Researcher: What surface does the antibody cover on our target, a bacterial HTH ArsR-type domain-containing protein?

Target: MPLRQRVVEDVARLFGVLAHPTRLRILTLLHAGEQDVSSLRDALGVPAANVSQHLALLRSRHVVTMRRQGTRIFYALRDPRVADVINRSLDILDDDVSQGRALHKAIELLRLRT

Starting heavy and light variable domains: VH: QVQLQESGPGLVKPSETLSLTCTVSGGSVSNLLLYWGWIRQPPGKGLEWIGSINYFGFTFYNPSLKSRVTISVDTSKNQFSLKMNSMTAADTAVYYCARLSNYYNPGRPFSTSLSIDYWGQGTLVTVSS VL: QSALTQPPSVSGAPGQRVAISCTGSSANIGAGITVHWYQQLPRTAPKLLIYGNSNRPSGVPDRFSGSQSGTSASLVITGLQPEDEADYFCQSRDSGGVYLVFGTGTKVTVL

A model of the two together, with the target as the first chain:
Amino acid sequence: MPLRQRVVEDVARLFGVLAHPTRLRILTLLHAGEQDVSSLRDALGVPAANVSQHLALLRSRHVVTMRRQGTRIFYALRDPRVADVINRSLDILDDDVSQGRALHKAIELLRLRT
Amino acid sequence: QVQLQESGPGLVKPSETLSLTCTVSGGSVSNLLLYWGWIRQPPGKGLEWIGSINYFGFTFYNPSLKSRVTISVDTSKNQFSLKMNSMTAADTAVYYCARLSNYYNPGRPFSTSLSIDYWGQGTLVTVSS
Amino acid sequence: QSALTQPPSVSGAPGQRVAISCTGSSANIGAGITVHWYQQLPRTAPKLLIYGNSNRPSGVPDRFSGSQSGTSASLVITGLQPEDEADYFCQSRDSGGVYLVFGTGTKVTVL
Repeated sequence: MPLRQRVVEDVARLFGVLAHPTRLRILTLLHAGEQDVSSLRDALGVPAANVSQHLALLRSRHVVTMRRQGTRIFYALRDPRVADVINRSLDILDDDVSQGRALHKAIELLRLRT
Repeated sequence: QVQLQESGPGLVKPSETLSLTCTVSGGSVSNLLLYWGWIRQPPGKGLEWIGSINYFGFTFYNPSLKSRVTISVDTSKNQFSLKMNSMTAADTAVYYCARLSNYYNPGRPFSTSLSIDYWGQGTLVTVSS
Repeated sequence: QSALTQPPSVSGAPGQRVAISCTGSSANIGAGITVHWYQQLPRTAPKLLIYGNSNRPSGVPDRFSGSQSGTSASLVITGLQPEDEADYFCQSRDSGGVYLVFGTGTKVTVL
């Protein structure tokens, strides 16, 4: 059935969109609510052009949406359940009995950034 | 049932740093879908959000307080903390720790706002000159 | 600052209906941003009463209801009871990065 084949391809495309560290971090930041590009850049510590490039990809794949307010452009998750997918992936990694100490330590260090 | 408990000194001298800790029980701070925040309430007055932190350690601060606030998470102790520099008498308040979650409204992605689904009991912090 | 304005107080007799307004602006409620409500009994921490404009958490009686229209939200208490005497706060966010914005608070007095 062509429809079922398209659904599988769409799911694979979604995971391809998630398969980048910067995009994962953008999505988790947007889960708390809408943000503009300058706020995302400041939170991520990366150049504005890099953030804009990832946001354009996320928008073209319908994972995020944008709105204008005056001269500011805000982004939001189209469906915040994309963060549920990321959260479940973290559960899998944390439960892995073969996990190295390095991975666990890296997760803790990411949580403790201030 | 999730429970939040504030701990820290009830008295802080002017210009010193407030340090509070919130201990979480019946749940884990290690959840990407949840946010851990601090709210304060001056005696007989309203509520003010101080800031929040997510699973990855990203912080969201009230702009009016951002320059003197630091929030952090200790996953090994299932705790999160508040530090607030340069305390003054105006900072005398009950301080609450809180668990925040996102409400999703289908079809309206810009309508989302965090709600506070669990509050700590609160701890009075007095700044005495 | 995008404060949410509430009447300082409302009152009613037992069994009556009271309504509490939460007035915002085009930068918050008027932008379609969702409103939550908290009840604070005397000398206690607040608790979540209504989320997502109109949803009740488990354990909140159905005499509490919430709604949103235009730039305002409303909390309605029907069948007012003595234990409803408390402070009530609405809460939202603004479109400018203040993630939690509280209303000024309303004291409900049961006569």

Modeller: It covers a helical face, from Arg25 to Ala32 and Pro80 to Leu90, plus the Glu34 loop and neighbouring strands. Numbering is sequential along each chain; antibody residues are marked heavy or light, and the rest are the target's. Every structure and outcome here is predicted, with no binding measurements involved.

Researcher: If the starting design acquires heavy S30W and L32Y, which way does binding move?

Modeller: Downward, the predictions say. In CDR-H1, heavy Trp30 reaches Asp94 and Ile107, where serine had no steady partner. Heavy Tyr32 keeps leucine's packing against Thr28, Ile86 and Asn87 but loses the backbone hydrogen bond to Asn87. The added bulk may unseat the loop.

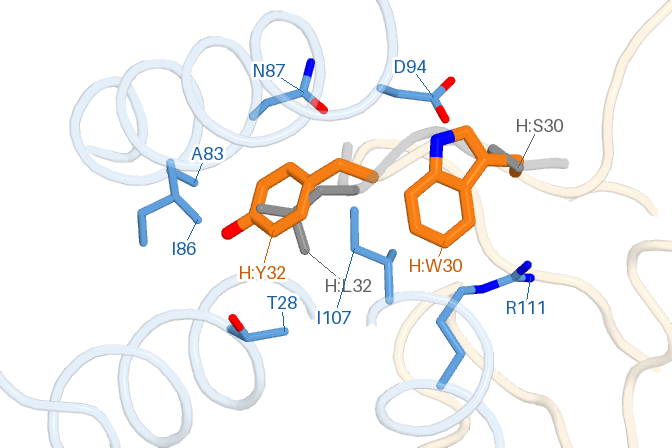
Heavy S30W and L32Y near Thr28, Asn87 and Asp94, with old side chains gray, new ones orange and target residues blue. Here and below, any dashes link polar atoms that lie close in one sampled model; only those that persist from model to model count as bonds in the text.

Researcher: What is your verdict on heavy F56D with light R93I?

Modeller: A large predicted hindrance, leaving no reliable pose. Heavy Phe56, in CDR-H2, lay against Thr28 and Leu90, a patch that may resist a charge. Isoleucine cannot replace light Arg93's salt bridge from CDR-L3 to Glu34. Either could be responsible.

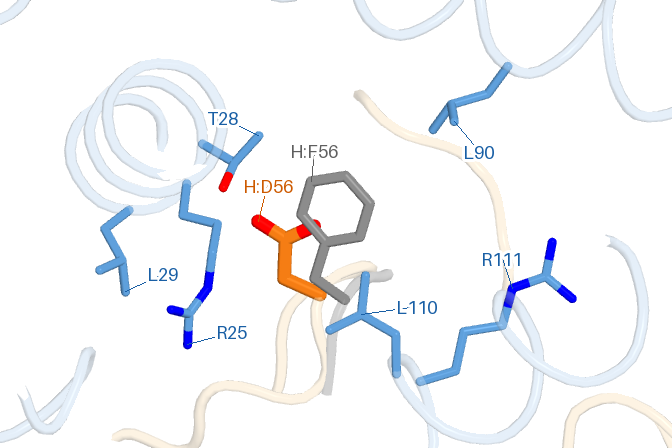
Heavy F56D, laid onto the earlier pose, near Thr28 and Leu90.

Researcher: Do heavy Y35P and Y104W cost us anything?

Modeller: No, predicted binding roughly holds. Proline gives up heavy Tyr35's hydrogen bonds and packing with His31 and Ala32, which therefore seem dispensable. In CDR-H3, heavy Trp104 rests on Asp79 and Pro80 as tyrosine did. The start remains the running best.

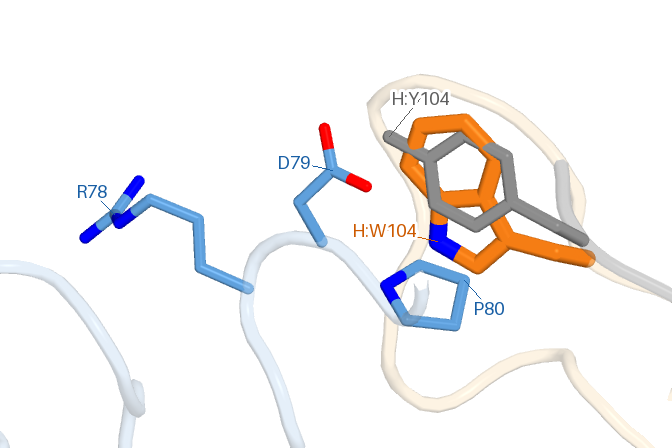
Heavy Y104W beside Asp79 and Pro80.

Researcher: Do heavy F58Y and N102L improve complementarity?

Modeller: No, modelled binding worsens. Heavy Tyr58 keeps Leu29 but loses Arg25. Heavy Leu102 trades asparagine's hydrogen bond to the His31 backbone for packing on His31, Ala32 and Pro80. Heavy Leu32 also loses its bond to Asn87, suggesting a wider shift.

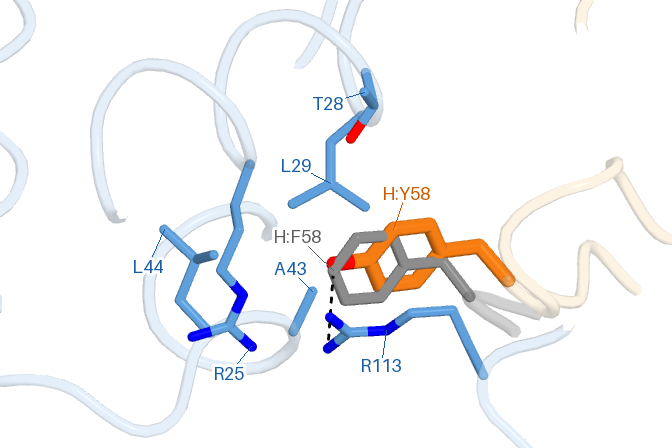
Heavy F58Y near Arg25 and Leu29.

Researcher: Where do heavy Y55F and F110N take binding?

Modeller: Sharply downward in the predictions, with no trustworthy pose. Heavy Tyr55 leaned on Leu90, and the change removes only its hydroxyl. Heavy Phe110 spread across Glu34 and the strands around Met66 and Tyr75, which small, polar asparagine would struggle to cover. Neither change is isolated.

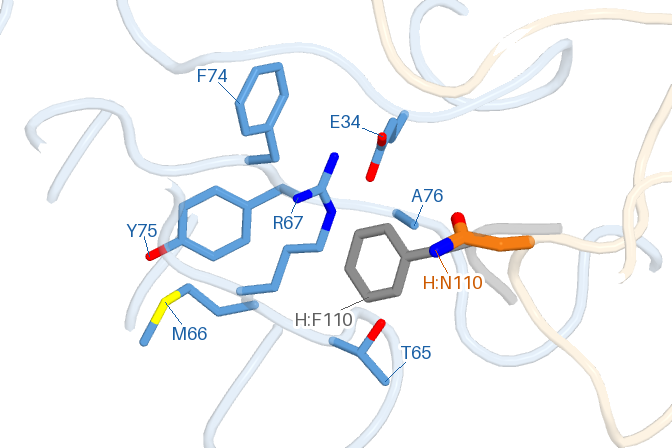
Heavy F110N near Glu34, Met66 and Tyr75.

Researcher: Are heavy L32R and F110L a help or a hindrance?

Modeller: A predicted hindrance, and the pose is uncertain. Arginine brings a long, charged chain where heavy Leu32 nestled against Ile86, while heavy Leu110 lacks the ring that covered the strands. Either might weaken the fit.

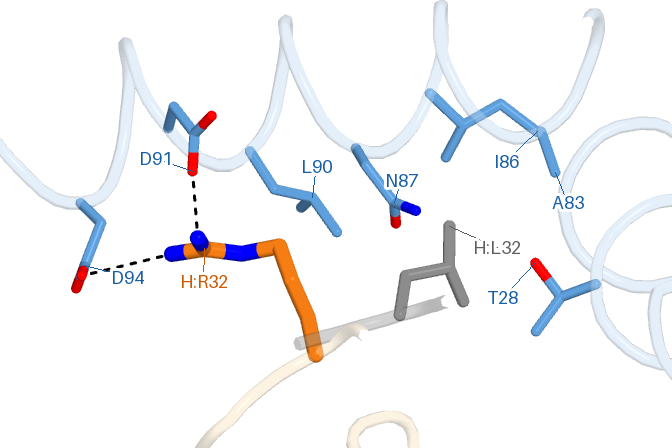
Heavy L32R near Thr28, Ile86 and Asn87.

Researcher: Is there a price for light S95E and G97V?

Modeller: No, predicted binding gains, and this becomes the running best. Light Ser95 hydrogen-bonded to Gln69; glutamate packs there and forms a salt bridge with Arg67. Light Val97 only grazes Glu34, but light Gly96 gains a backbone bond to it and light Val98 meets Gly33, while light Tyr99 lets go. The loop seems to resettle favorably.

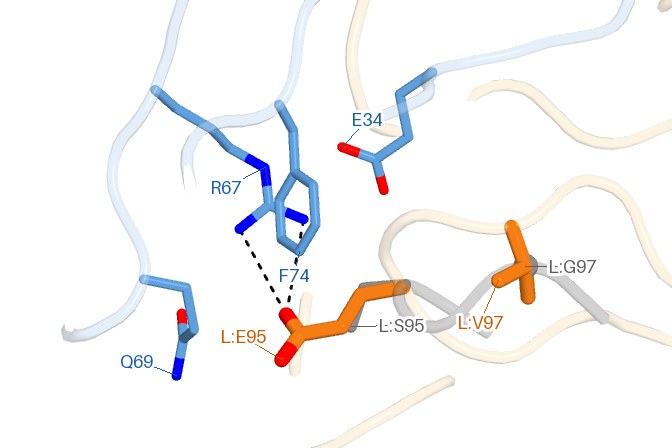
Light S95E and G97V near Glu34, Arg67 and Gln69.

Researcher: Do heavy Y35W and Y55R make a better fit?

Modeller: Yes, computed binding improves, and both join the running best. Heavy Trp35 exchanges tyrosine's hydrogen bonds for packing on Leu29 and Ala32. Heavy Arg55 keeps the Leu90 contact and adds a salt bridge to Asp94, plausibly suiting a greasy patch with an acidic edge.

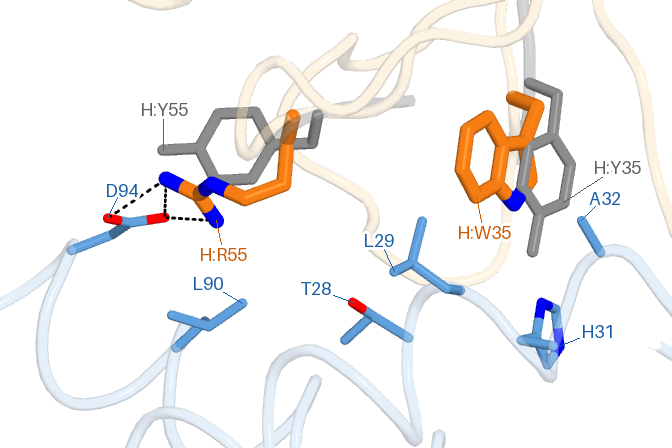
Heavy Y35W and Y55R near Leu29, Ala32, Leu90 and Asp94.

Researcher: Suppose the running best takes heavy W35Y and light E95S. Which way then?

Modeller: Probably nowhere; predicted binding stays about flat, and the running best stands. Heavy Tyr35 regains its hydrogen bonds to His31 and Ala32. Light Ser95 replaces salt bridges to Arg67 and Arg72 with a hydrogen bond to Arg67. The earlier gains may owe more to heavy Arg55 and light Val97, though these reversals could offset each other.

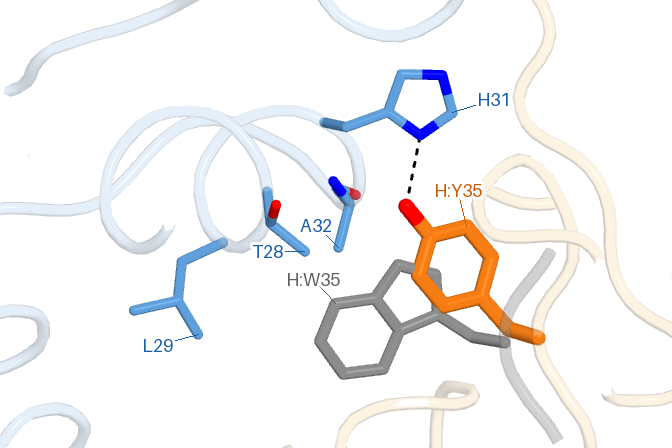
Heavy W35Y near Leu29, His31 and Ala32.

Researcher: How do you judge heavy N31P with F110I?

Modeller: A severe hindrance, as modelled. Proline loses heavy Asn31's hydrogen bond to Asn87, and heavy Ile110 keeps Glu34 but leaves the strands. Heavy Arg55 also slips off Leu90. Loosening both ends of the interface together may explain the drop.

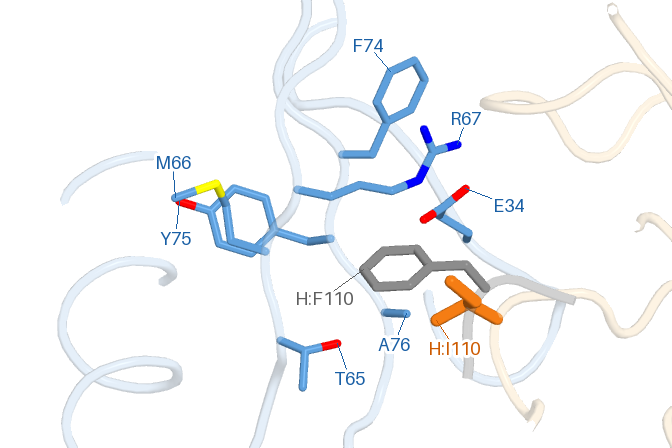
Heavy F110I near Glu34, Thr65 and Tyr75.

Researcher: Do heavy L32H and L114P cost us binding?

Modeller: Yes, a great deal is predicted lost. The more polar heavy His32 keeps Asn87 and Leu90 but loses Thr28, Ile86 and the backbone bond. Heavy Pro114 only brushes Ala32, where leucine packed. Heavy Asn31's bond to Asn87 also goes, and new bonds from heavy Tyr104 to His31 apparently cannot compensate.

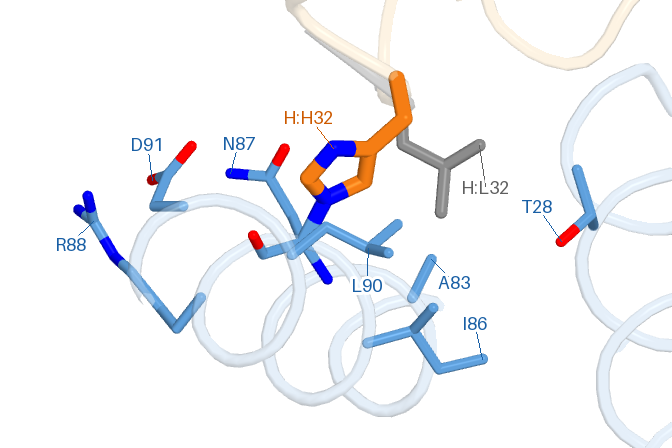
Heavy L32H near Thr28, Ile86, Asn87 and Leu90.

Researcher: Does complementarity improve with heavy F56L and F58L?

Modeller: Yes, predicted binding improves, giving a new running best. Heavy Leu56 leaves Leu90 and hardly reaches Thr28; heavy Leu58 keeps Arg25 and Leu29 but drops Leu44. These contacts don't explain the gain, though smaller side chains might ease crowding.

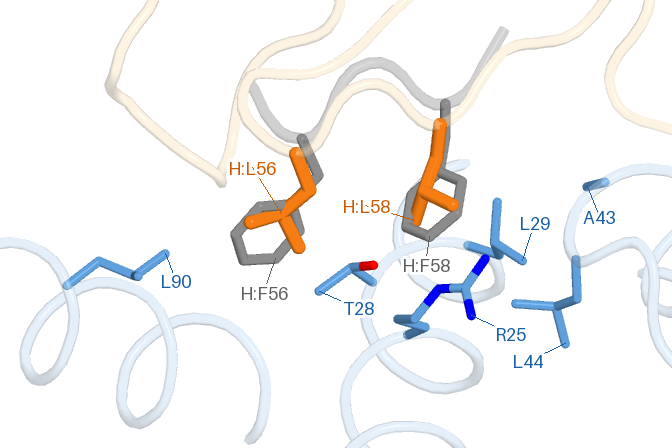
Heavy F56L and F58L near Arg25, Thr28, Leu29 and Leu90.

Researcher: If we add heavy L32H and L56Q, where does binding go?

Modeller: Far downward, by prediction, with no dependable pose, so neither is kept. Both replace leucine with something polar. Heavy Leu56 was hardly engaged, whereas heavy Leu32 sat against Thr28, Ile86, Asn87 and Leu90, making its loss the likelier cause.

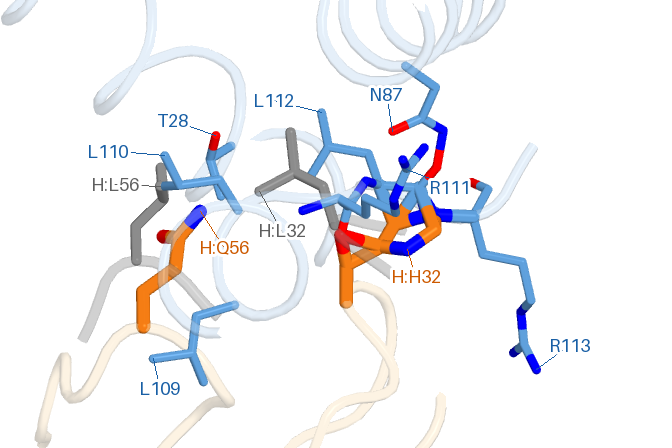
Heavy L32H and L56Q with Thr28 and Asn87.

Researcher: And your verdict on heavy Y104W with F110N?

Modeller: Neither help nor hindrance, as predicted, so the running best stays. Heavy Trp104 keeps tyrosine's contact with Pro80. Heavy Asn110 retains only Glu34, while heavy Phe60 gains Ala43 and light Glu95 gains a backbone bond to Arg72 but approaches the like-charged Glu34. The contacts don't explain this tolerance, but heavy Phe110 seems not always essential.

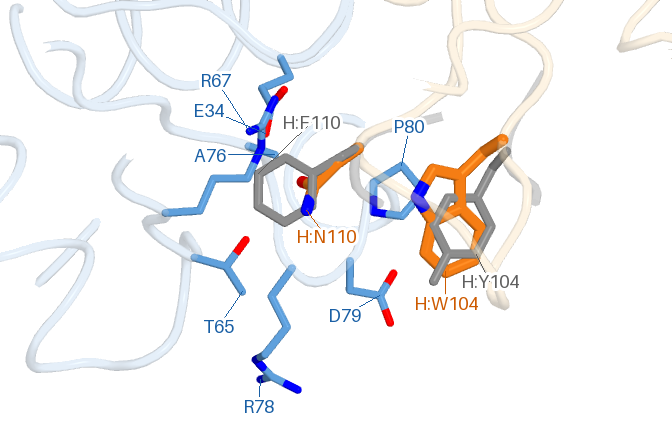
Heavy Y104W and F110N near Pro80, Glu34 and Thr65.

Researcher: Which design is best overall?

Modeller: The one carrying heavy Y35W, Y55R, F56L and F58L with light S95E and G97V. It is predicted to bind far better than the start, with a confidently modelled interface.

Final sequences: VH: QVQLQESGPGLVKPSETLSLTCTVSGGSVSNLLLWWGWIRQPPGKGLEWIGSINRLGLTFYNPSLKSRVTISVDTSKNQFSLKMNSMTAADTAVYYCARLSNYYNPGRPFSTSLSIDYWGQGTLVTVSS VL: QSALTQPPSVSGAPGQRVAISCTGSSANIGAGITVHWYQQLPRTAPKLLIYGNSNRPSGVPDRFSGSQSGTSASLVITGLQPEDEADYFCQSRDEGVVYLVFGTGTKVTVL

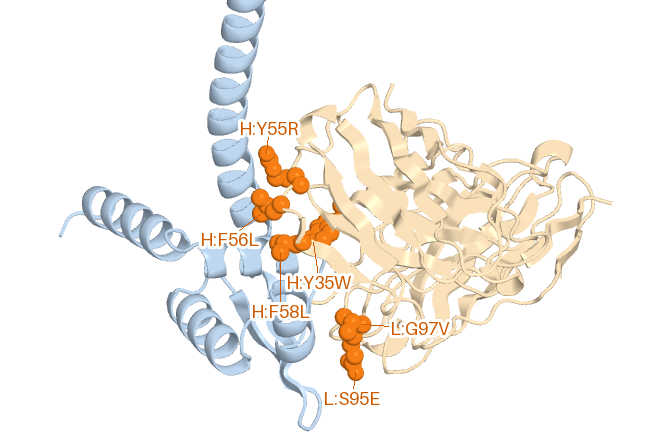
The final complex, target pale blue and binder pale orange, with side chains that differ from the start as orange spheres.

Researcher: What does this target want from a binder?

Modeller: On the helices, the predictions favor leucine at heavy 32, with heavy Asn31 bonding to Asn87, heavy Leu33 packing alongside and heavy Asn102 holding the His31 backbone. They favor arginine at heavy 55 for Leu90 and Asp94, and leucines at heavy 56 and 58. Heavy 35 and 104 look permissive.

Toward the strands, they favor light Arg93 against Glu34, light Val97, and glutamate or serine at light 95 facing Arg67. Phenylalanine is the safer choice at heavy 110, although one design manages without it.

They discourage bulky or polar replacements at heavy 32, polar groups at heavy 56, and proline at heavy 31 or 114. Since every change comes paired, each preference remains an inference.